Student: Which surface of the YfhG lipoprotein from Pseudomonadota does this 69-residue minibinder cover? Here are the sequences.

Target: MMTRTSLAGMATCALLLGACAAKPSTQTPVLVQTPPRVVVVADPQLTELLAYQSAVRLMTPSELVKAQLDLAKADHAPHNTIRRAMLQATVRGAGDLARAQALLEPLATATGKDGQLLAPLVQLLSSQYAELRRQEESIDKLNGQLRDAQRRIEQLNEKLEALKNIERSLSVRPAAGAPK

Starting binder: NEELRKAYDDYIAIMITLEIVSKSEYDYAVKQGDEKLAKVVYESYLANSDSNFKKLMERVKEIQERQSQ

The two are predicted to dock like this:
């Protein structure tokens, strides 16, 4: 058993280089109607969070309440904090987007392997919630302007009716024999 | 009466949920010394509470107008 013999037979390896060029087997295309399979290895924690985001969008109001209550009892690990923010951004009660952003804020700069894994998702969600808040503020401003304009229209109509009544009373003269 | 009772019952259920969730997050924020989160949780609780009360009053008004015609 002379397994410690040096590879002075590297000339054999040169033949193997030629054989490597011949190794593609080459002309038996196996046609499978499916495309070549690409295996993507994703971290299960990220996969579960993305799935949770999709599930929350489909929840009924009662399912959302139950999910909120269940998470109120859960621990404060980062993945649960992200789930709480996702629920709040879906429920969209007054102040919920601000709370969701505040929940995520410490996670955006977290260190360690788990923090670095989640940070891109946290940053994406925080950016999305900030944009949604800007949209809510713009809608609230427009609604206020609309109510203001409606109130002004009502005030102008009241003044117009008052002027019409004054003009009518100045033009009306009791006729002789009019019932009274 | 039954419509008004349901409106109040729905409102109470929402407020109980809001209080449980908000207290849990507020207590955690205080425990962590996260004053910013505690403030946001408290302010959002107040805003949400006010919004839910206004929604109740609108629903009550609509029920009463429909019943009185």

Tutor: Binder helix 1 lies along target V65 to H76 and reaches Q88 and R99. Helix 2 covers the target's G93 loop and the following helix through E105. Every structure and binding verdict here comes from computation rather than experiment. Each mutant is compared with the reference, the best design so far.

Student: Any predicted binding penalty from V21S?

Tutor: Yes, a penalty. In helix 1, binder V21 packs against target Q68. Serine gives that up and forms a backbone hydrogen bond with target R99. Neither this nor the contacts gained elsewhere appears to compensate.

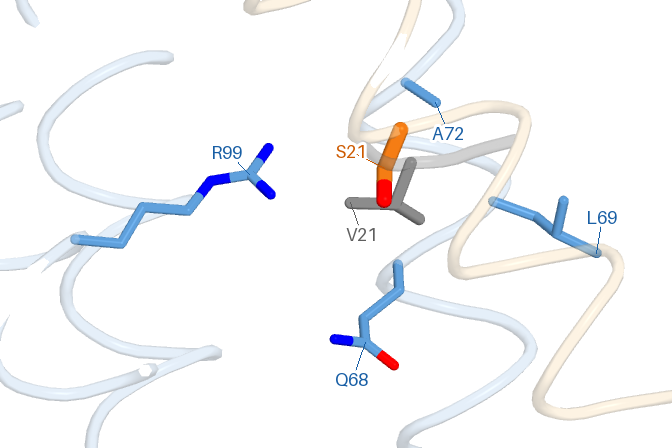
V21S near target Q68, L69, A72 and R99, with the old side chain gray, the new one orange and target residues blue. Dashes in these pictures mark polar contacts in a single prediction; the text follows the consensus of the predictions, so the two can differ.

Student: Does D34V sacrifice predicted binding strength?

Tutor: Yes, heavily, and no reliable pose emerges. Binder D34 only grazes target P106, so contacts explain little. Aspartate may support the loop between the binder's helices in a way that branched valine cannot.

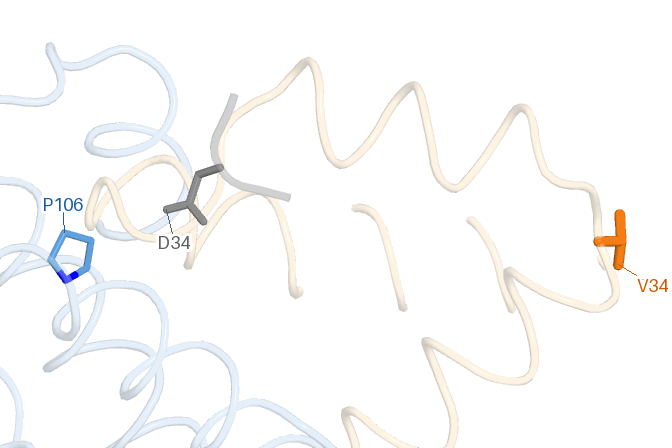
D34V beside target P106, laid onto the reference pose.

Student: Do V40I, S44V and A47L together render the binder less effective in the predictions?

Tutor: Yes, far less, with no trustworthy pose. Along helix 2, V40 rests on target A98, R99 and A102, S44 meets G95 and hydrogen-bonds to R99, and A47 touches A94. Larger side chains may crowd this close fit, and valine lacks serine's hydroxyl, but no swap can be singled out.

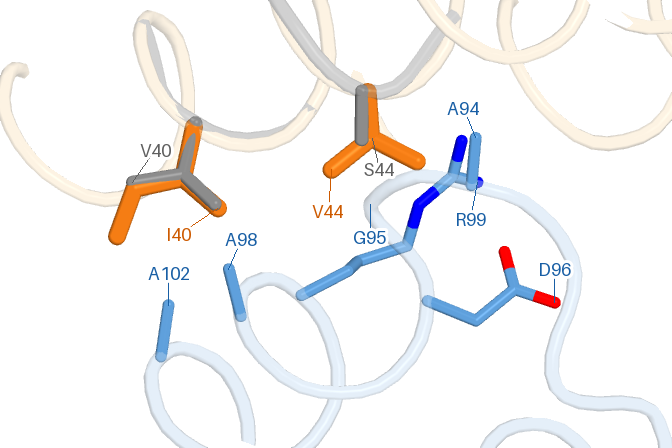
S44V and V40I on the reference pose, near target G95, A98, R99 and A102.

Student: Predict the direction in which S44Q shifts affinity.

Tutor: Downward; affinity likely drops sharply, and the binder has no convincing placement. Glutamine can hydrogen-bond too, but it is much longer. The space against target G95 and R99 probably calls for something as small as serine.

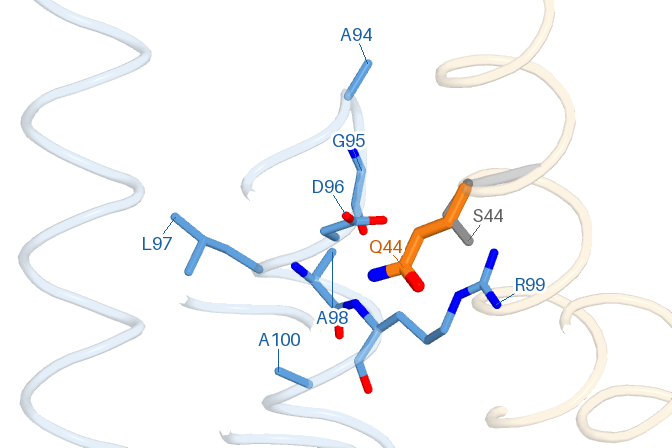
S44Q on the reference pose, near target G95 and R99.

Student: In the model, do T17V, S22W and V40F help or hurt?

Tutor: They hurt badly, leaving the pose uncertain. In helix 1, T17 packs on target V65 and L69, while S22 hydrogen-bonds to R99. Tryptophan at 22 removes that hydroxyl, and phenylalanine at 40 may be too bulky against target A98 and A102. Any of the swaps could contribute.

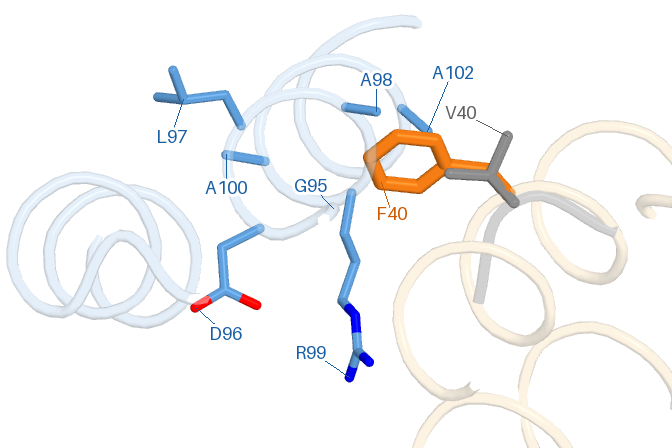
V40F on the reference pose, facing target A98, R99 and A102.

Student: Tell me plainly whether Y28A helps or harms predicted binding.

Tutor: It harms it greatly, and no dependable pose remains. Binder Y28, in helix 1, lies against H76 in a target loop. Alanine cannot replace that broad aromatic surface, which suggests the ring is an anchor.

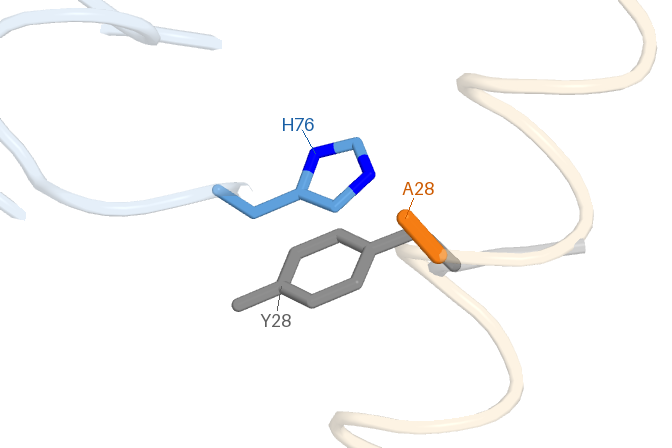
Y28A beside target H76.

Student: Any computed penalty from E25D?

Tutor: None; it's a large bonus. In helix 1, E25 hydrogen-bonds to target Q88 and forms a salt bridge with R99. Aspartate loses the Q88 bond but keeps the bridge, and binder N48 gains a hydrogen bond to the backbone of target A94. The same charge on a shorter, less flexible arm may let the binder seat better. This mutant becomes the reference.

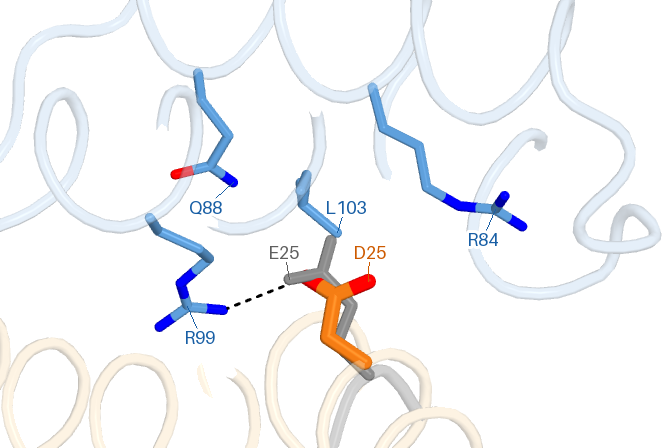
E25D among target R84, Q88, R99 and L103.

Student: Do V21S, S49T and D50E, added to that, sacrifice modelled strength?

Tutor: No, strength improves. S21 trades its packing on target Q68 for faint contact with A72 and R99. Binder T17 picks up Q68, and D25 now packs on target L103. Positions 49 and 50, in helix 2, have no lasting target contact before or after. V21S alone scored worse earlier, so the difference may lie with D25 or the accompanying swaps. All three carry forward.

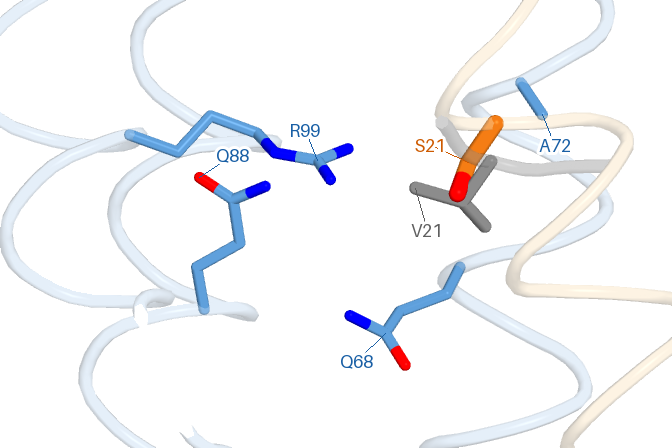
V21S near target Q68, A72, Q88 and R99.

Student: Is V41Q expected to make the binder less effective?

Tutor: Yes, far less, with no credible pose. Binder V41, in helix 2, packs against target R99. Compact, nonpolar valine plausibly suits the arginine's hydrocarbon stem, whereas glutamine brings extra length and an amide needing partners.

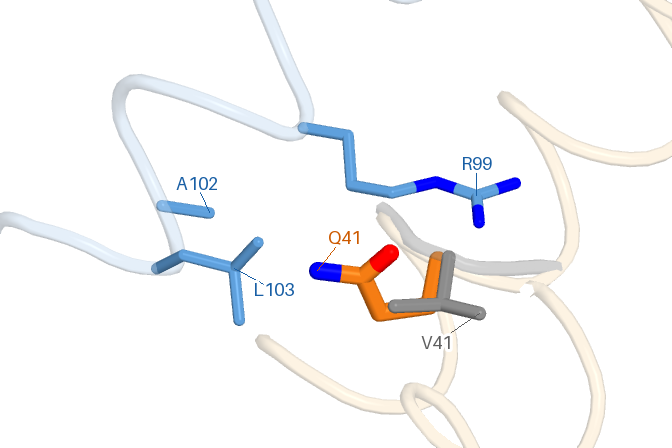
V41Q on the reference pose, near target R99, A102 and L103.

Student: Predict which way I20W, S22W and D25N shift affinity.

Tutor: Steeply downward, most likely, and the placement is unresolved. In the reference, I20 packs on target L69 and S22 bonds to R99. D25 now forms salt bridges with both R84 and R99 and hydrogen-bonds to H76. Neutral asparagine cannot keep those bridges, but the bulky tryptophans could also be responsible.

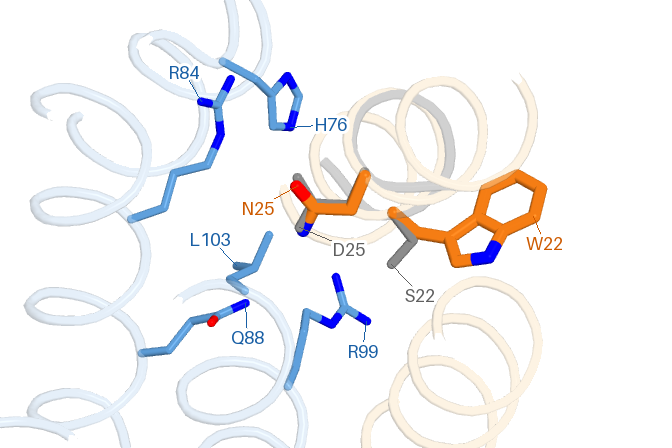
D25N and S22W on the reference pose, near target H76, R84 and R99.

Student: Does L18Y help or hurt the prediction?

Tutor: Neither. Binder L18, in helix 1, only brushes target R99. Tyrosine packs against and hydrogen-bonds to both D96 and R99, but binder N48 loses its contacts with target G93 and D96. Gains and losses seem to cancel, so the reference keeps leucine.

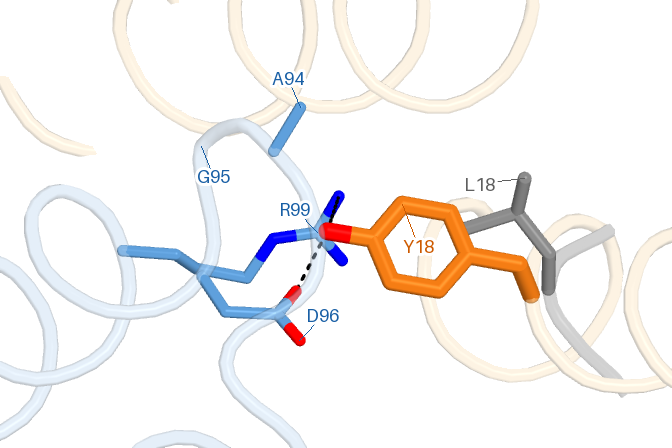
L18Y near target D96 and R99.

Student: Plainly, do V40W, A47Y and N48G help or harm modelled binding?

Tutor: They harm it greatly. W40 keeps target R99 and A102 but loses A98, Y47 spreads over A94 and G95, and G48 gives up asparagine's bonds to A94 and D96. The pose shifts: binder T17 leaves target V65 and L69, and S22 loses its bond to R99. The large rings may displace the binder despite new packing near target V91 and G93, though their effect cannot be separated from losing N48.

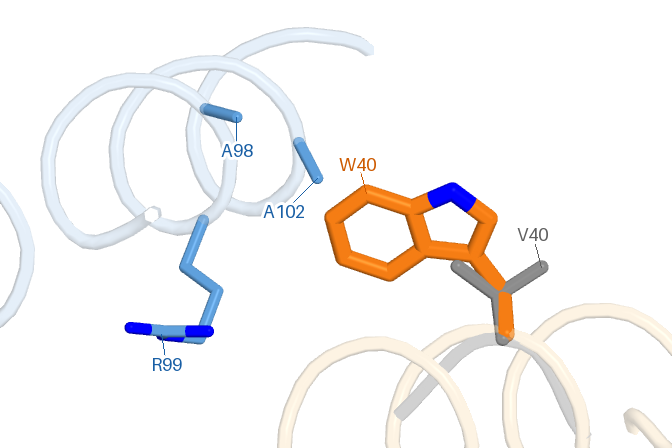
V40W near target A98, R99 and A102, with the old binder laid onto the new pose.

Student: Any predicted penalty from S51R?

Tutor: Yes, a penalty. In helix 2, S51 hardly reaches target A94. Arginine packs on it, and binder S21 gains bonds to target R99. However, binder S44 loses its hold on R99, and D25 leaves L103. A gain at the edge apparently disturbs the center.

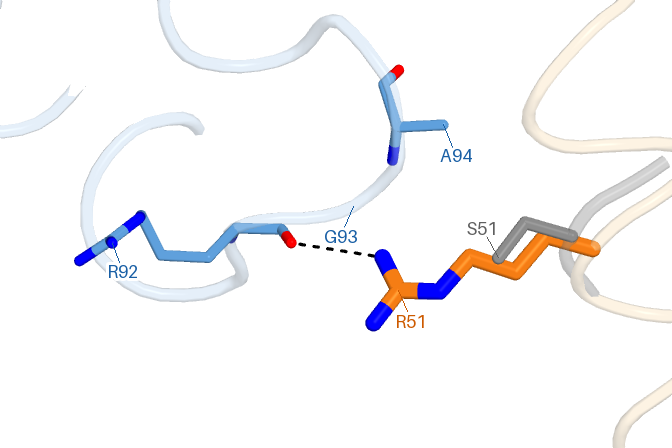
S51R beside target R92, G93 and A94.

Student: Do D25W, K36G and A47W sacrifice computed strength?

Tutor: Yes, a great deal, and no pose is trustworthy. The swaps remove D25's charge beside target R84 and R99, delete K36's salt bridge with target E105, and put a large ring against A94. Glycine may also loosen helix 2. Their separate costs are unknown.

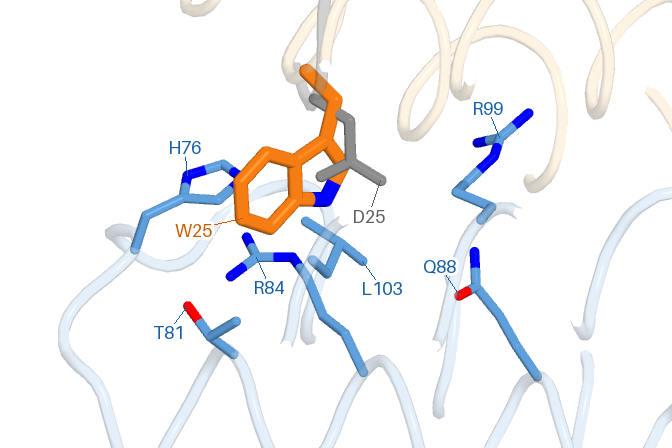
D25W on the reference pose, among target H76, R84, R99 and L103.

Student: Are S22A, S24D and E35I predicted to make the binder less effective?

Tutor: Yes, much less, without a reliable pose. Alanine cannot keep S22's bond to target R99. S24 hydrogen-bonds to the backbone of target A72, probably as a donor, a role charged aspartate cannot fill. E35, in helix 2, has no persistent target contact. Losing either hydroxyl could matter, but neither swap is tested alone.

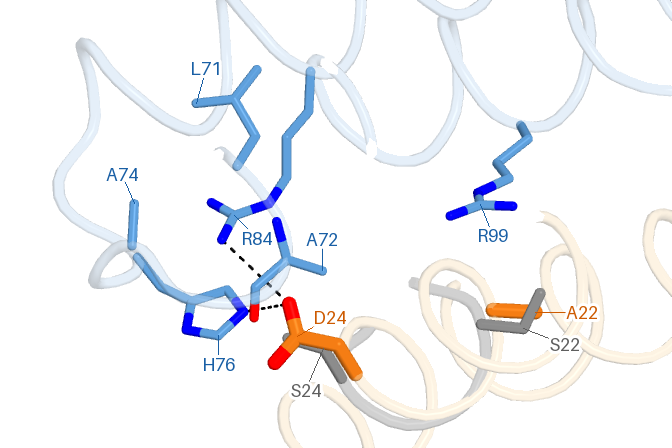
S24D and S22A near target A72, H76 and R99.

Student: Which design comes out best overall?

Tutor: The one carrying E25D, V21S, S49T and D50E, with a confidently modelled interface and far better predicted binding than the start.

Final binder: NEELRKAYDDYIAIMITLEISSKSDYDYAVKQGDEKLAKVVYESYLANTESNFKKLMERVKEIQERQSQ

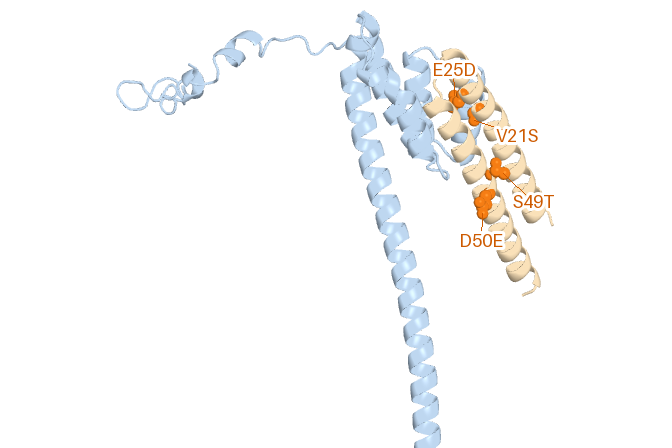
The final complex, with the target pale blue, the binder pale orange and the changed side chains as orange spheres.

Student: So what does this target want from a binder?

Tutor: The predictions favor a close fit around target R99. The firmest evidence, from single swaps, supports short, acidic D25 facing R84 and R99, aromatic Y28 on H76, compact V41 and small, polar S44 against R99, and D34 retained in the binder's loop.

Less directly, they favor T17 and I20 packing on the target's V65 to L69 stretch, hydroxyls at 22 and 24, K36 paired with E105, nonpolar L37 and modestly sized V40 and A47 along the target's alanine-rich surface, and N48 bonding to A94 and D96. Avoid bulk where helix 2 lies close to the target, removing charged or hydrogen-bonding partners, and adding contacts that displace existing ones.